Student: Which surface does this nanobody cover on its target, the DnaA N-terminal domain-containing protein from Oceanobacillus?

The target sequence is: MDVEQLWSEVLERIQQRIQKASYDTWFKNTKAVEMKDNLLIIETANEFQRDWLENRYKEQVEELLYVLTGERLKASFTIGEKMMMTSSTTEAHSQTKYIDVSDLLKKIENLERRVSELEKK

The starting binder is: QVQLQESGGGLVQAGGSLRLSCAAAGRTSSIDDMGWFRQAPGKEREFVGTMMLSDGSTYYADSVKGRFIISRDNAKNTVYLQMNSLKPEDTAVYYCAAVDKDSSGWDDYNYWGQGTQVTVSS

Folding the sequences together gives this model.
Amino acid sequence: MDVEQLWSEVLERIQQRIQKASYDTWFKNTKAVEMKDNLLIIETANEFQRDWLENRYKEQVEELLYVLTGERLKASFTIGEKMMMTSSTTEAHSQTKYIDVSDLLKKIENLERRVSELEKK
Amino acid sequence: QVQLQESGGGLVQAGGSLRLSCAAAGRTSSIDDMGWFRQAPGKEREFVGTMMLSDGSTYYADSVKGRFIISRDNAKNTVYLQMNSLKPEDTAVYYCAAVDKDSSGWDDYNYWGQGTQVTVSS
């Protein structure tokens, strides 16, 4: 089964179970991008969407995947390439910056890797 | 079984601030999250932000991130939306909403307030 088709079937079931405002907020702009070793990777538009889906809906999505496929698949939510590029170049926001803990942790991990590479010189 | 009442809306100049309140009454011990949505004229209702009451974690839409802050008063079952640096595009009816962890197999917003108008003039 194509991952896009599978995700579309999941989304149809979710639309029947939650309010339109919630569906439009959390699911409408998502897409499945690949399946690796029973892990379905779903791309989200931003870190709030990713974090909310991970904390609130992950188990429910995995239950729907089991109903649809008969297999115990896992779901992983990730931020799309556009959001990662935008967050590094955005100057439109003024003096006040919002910092997401998940985004911070990823940036810290990346910086630590870069420092390690530089220290090998 | 839960009633939500918003207050604090009004008219404010661009760049100004308002604080909205949402008081919960009834069987409030079953509420898992409380959050805010808004609806501008002719547009669909959109998510603004929410707080998980178990640990105080907050989540915001990109359009308000860094300008809006959700907080709570546990003693009064009340959640606040502090809106700073308001823009004309923030003009909308703001709705409080709550998730009742006991109402269904899907944790989604089951309770809604009547809404409070926020108008931001340029």
């Amino acid at each position: 089964m194509d991952v896009e088709q599978l995700w579309s079937e999941v989304l149809e079931r979710i639309q029947q179970r939650i309010q339109k405002a919630s569906y439009d907020t959390w699911f409408k702009n998502t897409k499945a991008v690949e399946m690796k070793d029973n892990l379905l990777i779903i791309e989200t538009a931003n870190e709030f969407q990713r974090d909310w889906l991970e904390n609130r809906y992950k188990e429910q999505v995995e239950e729907l995947l089991y109903v649809l496929t008969g297999e115990r698949l896992k779901a992983s939510f990730t931020i799309g390439e556009k959001m990662m590029m935008t967050s590094s170049t955005t100057e439109a926001h003024s003096q006040t910056k919002y910092i997401d803990v998940s985004d911070l942790l990823k940036k810290i991990e990346n910086l630590e890797r870069r420092v390690s590479e530089l220290e090998k010189k | 079984q839960v009633q939500l009442q918003e207050s604090g809306g009004g008219l404010v100049q661009a760049g100004g601030s308002l604080r909205l309140s949402c008081a919960a009454a009834g069987r409030t011990s079953s509420i898992d999250d409380m959050g805010w949505f808004r609806q501008a004229p002719g547009k669909e209702r959109e998510f603004v932000g929410t707080m998980m009451l178990s640990d105080g974690s907050t989540y915001y839409a990109d359009s308000v991130k860094g300008r809006f802050i959700i907080s709570r008063d546990n003693a009064k079952n009340t959640v606040y939306l502090q809106m700073n640096s308001l823009k004309p595009e923030d003009t909308a009816v703001y709705y409080c909403a709550a998730v009742d962890k006991d109402s269904s197999g899907w944790d989604d917003y089951n309770y809604w307030g009547q809404g409070t108008q926020v108008t931001v003039s340029s």

Tutor: The site is a mostly helical patch near the target's N-terminus, mixing aromatic side chains (W26, F48, W52, Y57) with basic and polar ones. Every structure and binding effect we discuss is computed, and none is an experimental measurement. Numbering runs sequentially along each chain, without an antibody scheme, and mutations are always in the binder.

Student: Take Y59->K, in CDR2. The starting design has no reliable placement on the target, so the tyrosine's partners are unknown. Is the predicted effect on affinity positive, negative or null?

Tutor: Negative, most likely. With a flexible, positive lysine replacing the aromatic ring, the placement is still uncertain, so no contact explains the loss.

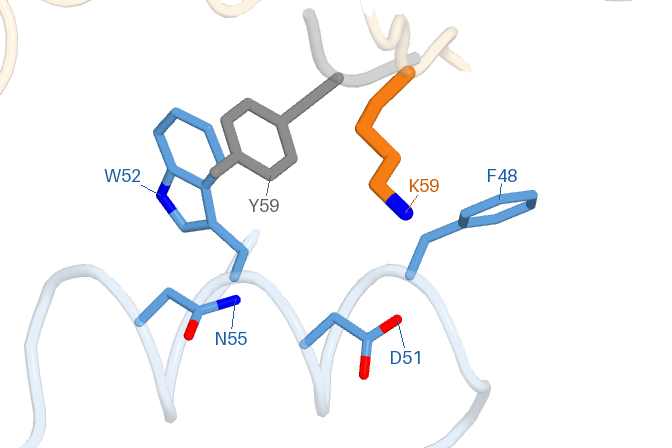
Y59->K near target F48, D51, W52 and N55, with the old side chain gray, the new one orange and target residues blue. Dashes in these pictures mark polar contacts in a single prediction; a bond that most other predictions lack is treated as absent in the text.

Student: Y59->S puts a small, polar side chain in place of that tyrosine. Is it an upgrade or a downgrade for binding?

Tutor: A predicted downgrade, again without a trustworthy pose. Both lysine and serine fall short, which hints that the ring is useful.

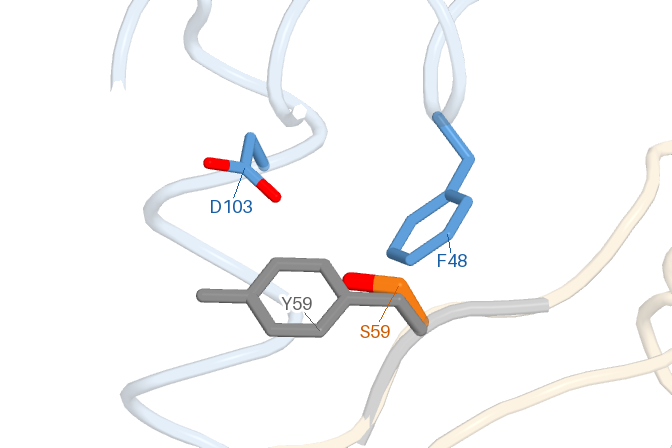
Y59->S near target F48 and D103, with the old binder laid onto the new pose.

Student: In CDR1, D32 has no assignable contacts either. Is D32->W likely to make the binder stickier?

Tutor: No, predicted binding is about unchanged. Trading a small acid for a large ring leaves the docking unresolved, and the mutation is not kept.

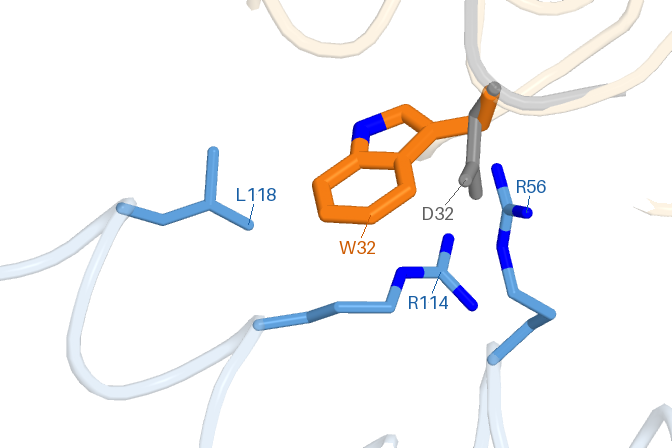
D32->W near target R56, R114 and L118, with the old binder laid onto the new pose.

Student: How would you rate D32->E, which keeps the charge and adds one carbon?

Tutor: Null for predicted affinity, most likely. The pose remains uncertain, so these two mutants say little about what the position would need in a settled interface. The aspartate stays.

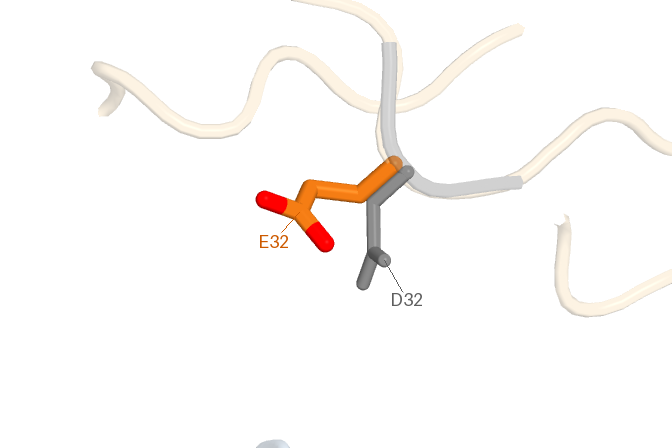
D32->E, with no target residue close enough to be drawn.

Student: D33->E + G105->S lengthens an acid in CDR1 and replaces a flexible glycine in CDR3, neither with known partners. Upgrade or downgrade?

Tutor: A downgrade in the predictions. There is no dependable complex to inspect, and the blame cannot be divided between the two.

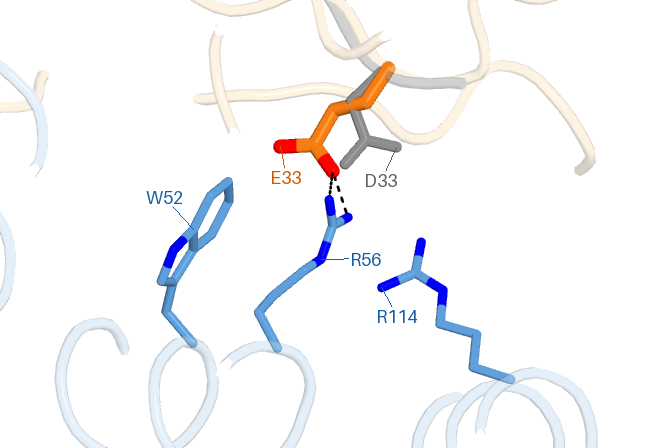
D33->E from the double mutant, near target W52, R56 and R114.

Student: Is D33->E + Y59->I, again on the unplaced starting design, likely to be stickier?

Tutor: No, it is predicted to be less sticky, and it finds no clear pose. Perhaps a branched hydrocarbon cannot replace the ring, but D33->E could equally be responsible. The start remains the best design so far.

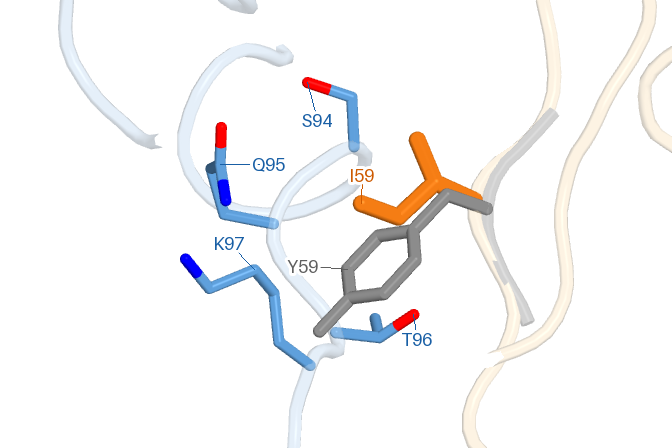
Y59->I from the double mutant, near target S94, Q95, T96 and K97.

Student: W106->D + D108->P changes two CDR3 residues whose contacts are also undefined. Positive, negative or null?

Tutor: Strongly positive for predicted affinity, and this becomes the best design so far. The binder now has a credible pose. Its D106 lies against target R17 and makes a backbone hydrogen bond to target Q60, while its P108 rests on target R56 and Y57. An acid plausibly suits this basic neighborhood, and proline may stiffen the loop, but this mutant cannot separate their effects.

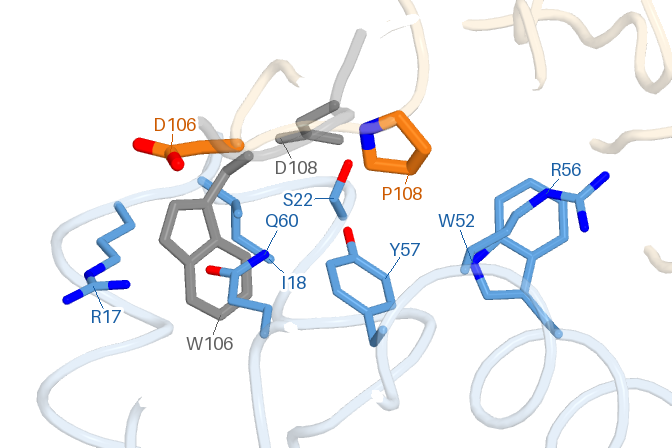
W106->D + D108->P among target R17, I18, S22, W52, R56, Y57 and Q60.

Student: In that pose, binder D107 touches target I18 and Q19, and hydrogen bonds to target S22 and to both the backbone and side chain of Q19. Is D107->N an upgrade or a downgrade?

Tutor: A large predicted downgrade, and the pose is no longer reliable. Asparagine has nearly the same shape, but loses the charge and swaps an acceptor oxygen for a donor group. Those hydrogen bonds probably depend on the carboxylate.

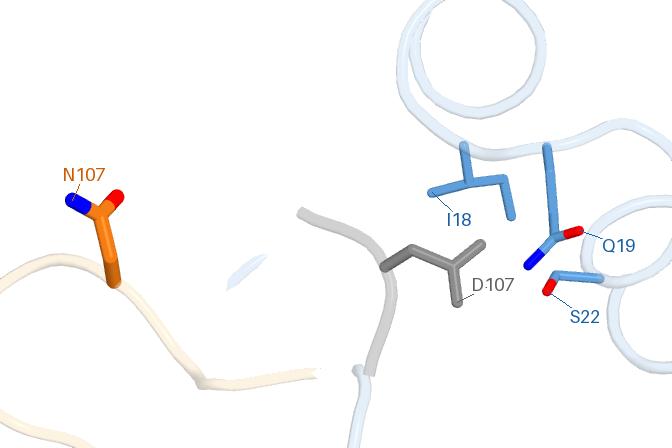
D107->N laid onto the earlier pose, beside target I18, Q19 and S22.

Student: Binder P108 sits against target R56 and Y57. Is P108->D, restoring the original aspartate, likely to make it stickier?

Tutor: No, the prediction is far less sticky, with no convincing placement. This mutant is simply the start plus W106->D, so that mutation is insufficient alone. In this background the proline seems necessary, perhaps for its packing or the loop's shape.

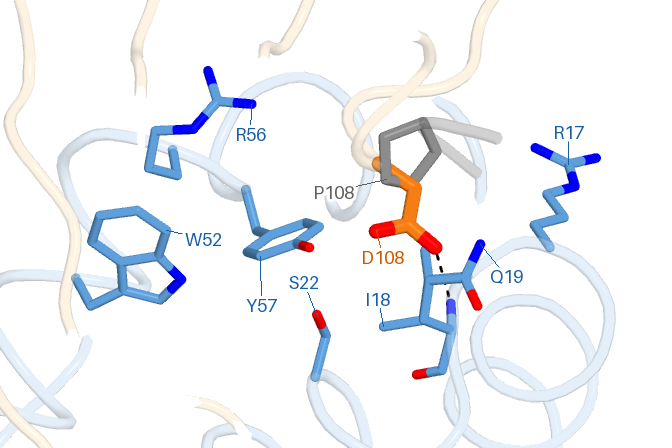
P108->D near target Q19, S22, W52, R56 and Y57.

Student: Binder Y59 now lies against target T25, W26 and F48. How does Y59->E rate?

Tutor: Strongly negative for computed affinity, and the docking becomes uncertain. A charged glutamate is probably a poor partner for two aromatic rings, which fits the earlier losses whenever this tyrosine is replaced.

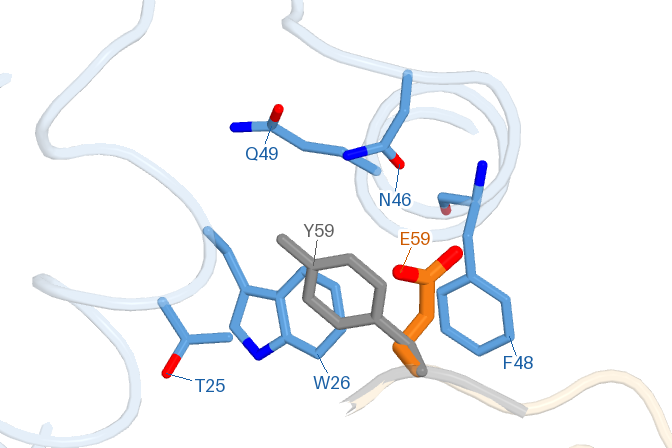
Y59->E laid onto the earlier pose, near target T25, W26, N46, F48 and Q49.

Student: Binder M52, in CDR2, touches target F48. Is M52->R an upgrade or a downgrade?

Tutor: A predicted upgrade, so it joins the best design so far. The arginine also touches target F48, while binder D106 loses its backbone hydrogen bond to target Q60. A positive side chain can interact favorably with an aromatic face, which might help here, though the contacts alone do not explain the gain.

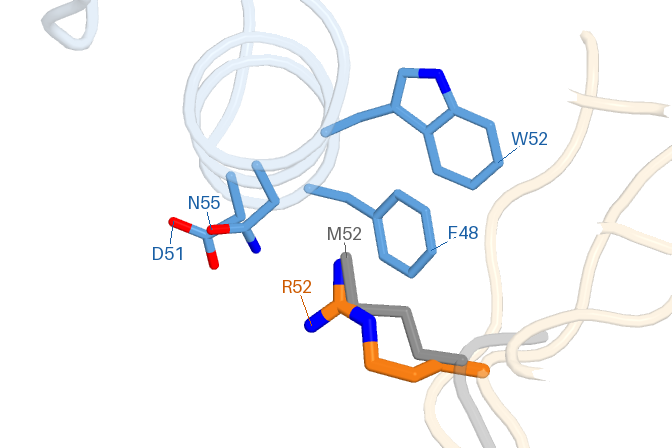
M52->R beside target F48, D51, W52 and N55.

Student: With the arginine in place, binder P108 contacts target W52, R56 and Y57. Is P108->D likely to make this version stickier?

Tutor: Yes, far stickier by prediction, and it is carried forward. Binder D108 hydrogen bonds to target S22, W26, W52 and Y57, and nestles against the last two. Elsewhere, binder T50 meets target W52 and binder D106 regains its bond to target Q60, although binder D107 loses its bonds to the side chains of target Q19 and S22.

The target's hydroxyls and indole NH groups are donors that should suit a carboxylate. Yet the same mutation fares badly with methionine at binder position 52, so its value depends on M52->R. The contacts do not reveal how the two are coupled.

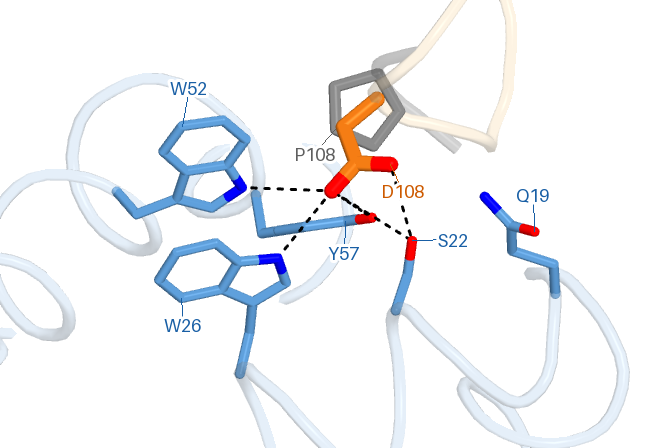
P108->D among target Q19, S22, W26, W52 and Y57, with the old binder laid onto the new pose.

Student: Binder D107 still touches target I18 and Q19 and bonds to the Q19 backbone. Is D107->Q positive, negative or null?

Tutor: Strongly negative, the predictions say. The glutamine lies against target R56 and Y57 instead. Binder D108 takes over the contacts with target I18 and the Q19 backbone but loses its bond to target W26. Binder T50 also leaves target W52, and binder D106 loses its bond to target Q60. The loop appears to rearrange, and since both amides do poorly, the acid may be what holds it in register.

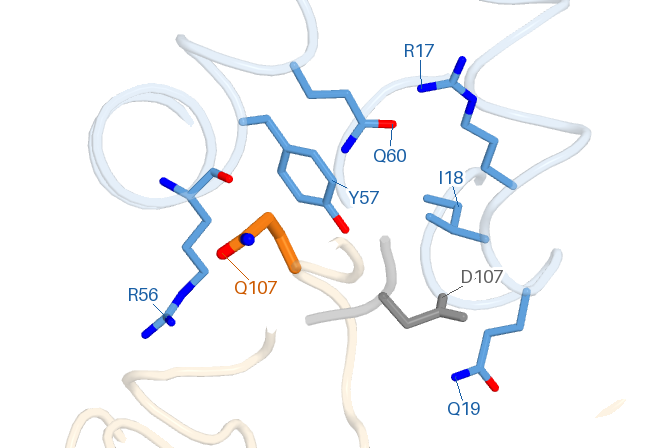
D107->Q among target R17, I18, Q19, R56, Y57 and Q60.

Student: Binder D106 has a salt bridge with target R17 plus its backbone bond to target Q60, and binder D108 has its hydrogen bond network. Is D106->F + D108->E an upgrade or a downgrade?

Tutor: A large downgrade in modelled binding. The phenylalanine touches target R17, I18, Y57, Q60 and L64, with a backbone bond to Y57, while the glutamate merely rests on that tyrosine. The added packing apparently cannot repay the lost salt bridge and network, though neither mutation can be blamed alone.

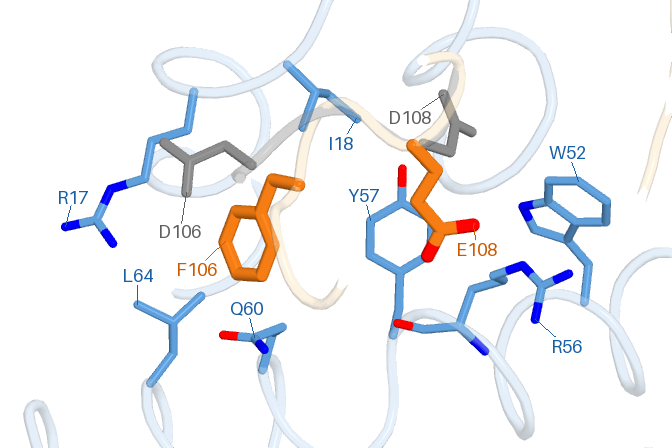
D106->F + D108->E near target R17, I18, W52, R56, Y57, Q60 and L64.

Student: In CDR2, binder S57 only grazes target F48, while binder Y59 lies against target W26, N46 and F48 and hydrogen bonds to N46. Is S57->L + Y59->W likely to be stickier?

Tutor: No, it is expected to be far less sticky, and its placement is unclear. Two bulkier side chains may crowd this patch, and tryptophan lacks the tyrosine's hydroxyl, but their separate effects are unknown.

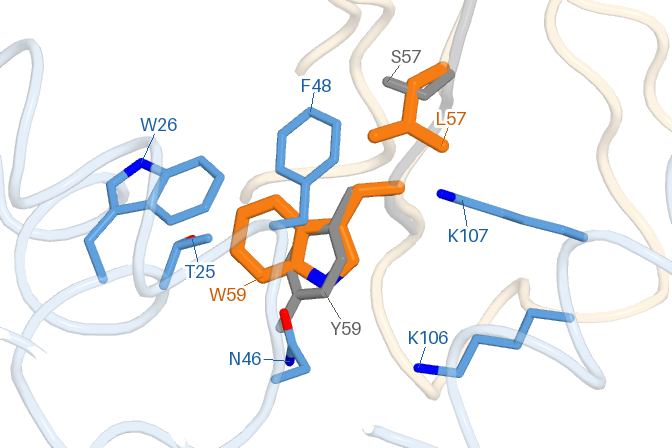
S57->L + Y59->W laid onto the earlier pose, near target T25, W26, N46 and F48.

Student: How does S57->M rate, changing only the serine that brushes target F48?

Tutor: Most likely null for predicted affinity, so serine stays. Methionine makes fuller contact with target F48, perhaps too peripheral to matter. This tolerance of a larger residue casts some suspicion on Y59->W in the previous mutant, although leucine has a different shape.

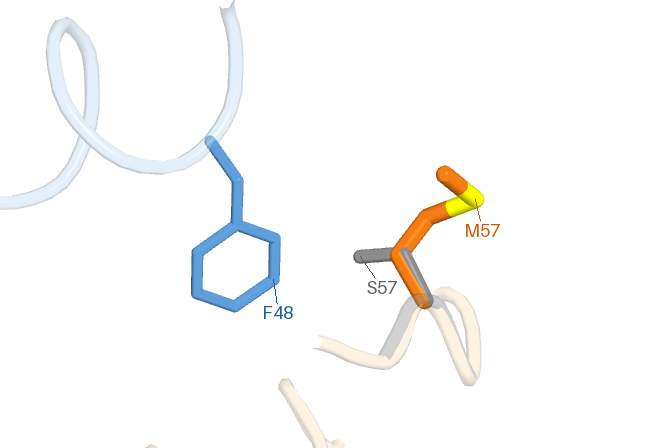
S57->M beside target F48, with the old binder laid onto the new pose.

Student: D106->N alters the aspartate that pairs with target R17 and has a backbone bond to target Q60. Upgrade or downgrade?

Tutor: A large predicted downgrade. Asparagine still touches target R17, but the salt bridge and backbone bond are gone. With size almost unchanged, charge is the likely reason, consistent with the mutant carrying phenylalanine here.

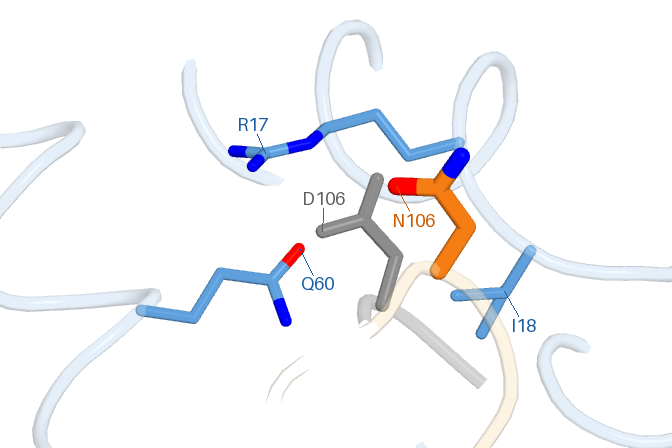
D106->N beside target R17, I18 and Q60.

Student: Binder R52 leans on target F48. Is R52->W likely to make the binder stickier?

Tutor: No, it is computed to be far less sticky, without a dependable pose. Both methionine and arginine are flexible and can reach target F48, so a rigid, bulky indole may fit poorly. Losing the arginine may also undo whatever supports binder D108.

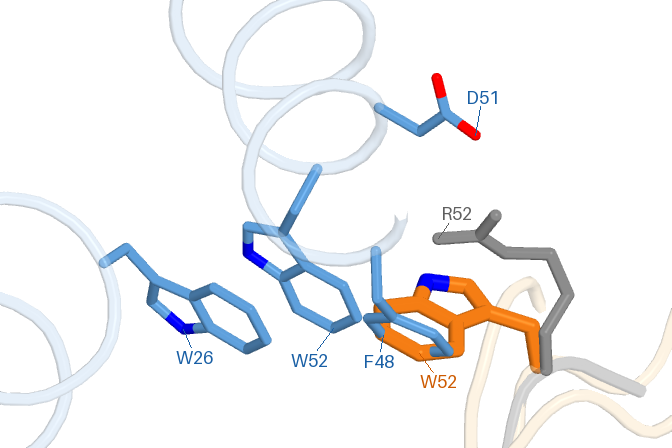
R52->W laid onto the earlier pose, near target W26, F48, D51 and W52.

Student: Which design comes out best overall?

Tutor: The one carrying M52->R + W106->D, with position 108 back at aspartate after its spell as proline. It is predicted to bind far better than the start, with a confidently modelled interface.

Its sequence is: QVQLQESGGGLVQAGGSLRLSCAAAGRTSSIDDMGWFRQAPGKEREFVGTMRLSDGSTYYADSVKGRFIISRDNAKNTVYLQMNSLKPEDTAVYYCAAVDKDSSGDDDYNYWGQGTQVTVSS

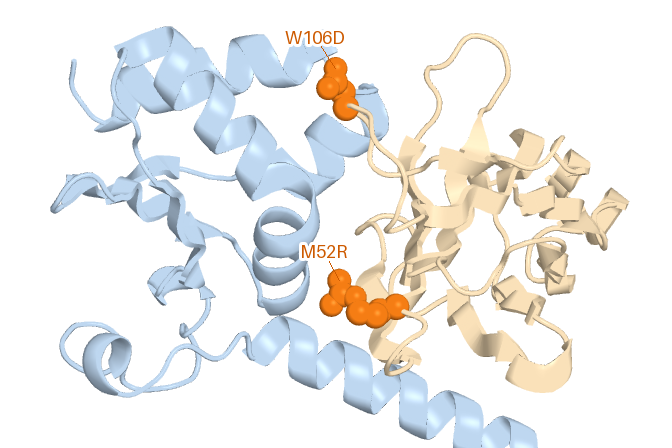
The whole final complex, with the target pale blue, the binder pale orange and the side chains from M52->R + W106->D as orange spheres.

Student: So what does this target want from a binder?

Tutor: The predictions favor three consecutive aspartates in CDR3, each with its own job. Binder D106 pairs with target R17, binder D107 holds the backbone of target Q19, and binder D108 accepts hydrogen bonds from target S22, W26, W52 and Y57. In CDR2, they favor arginine at 52 against target F48, and tyrosine at 59 against target W26, N46 and F48. Aspartate beats proline at 108 only with that arginine present.

Around this core, binder D32 forms a salt bridge with target R56, and binder D33, T50, V99 and Y109 surround target W52. The binder's framework adds contacts through F37, E44, R45, F47 and W112, though none of these supporting residues is varied in the settled pose.

The predictions argue against turning the binder's acids at 106 or 107 into amides, replacing its Y59, or putting tryptophan at its position 52. Extra hydrophobic contact brings no evident gain at binder position 57, and in CDR3 the predictions favor keeping short acids matched to the target's charges and hydrogen bond donors.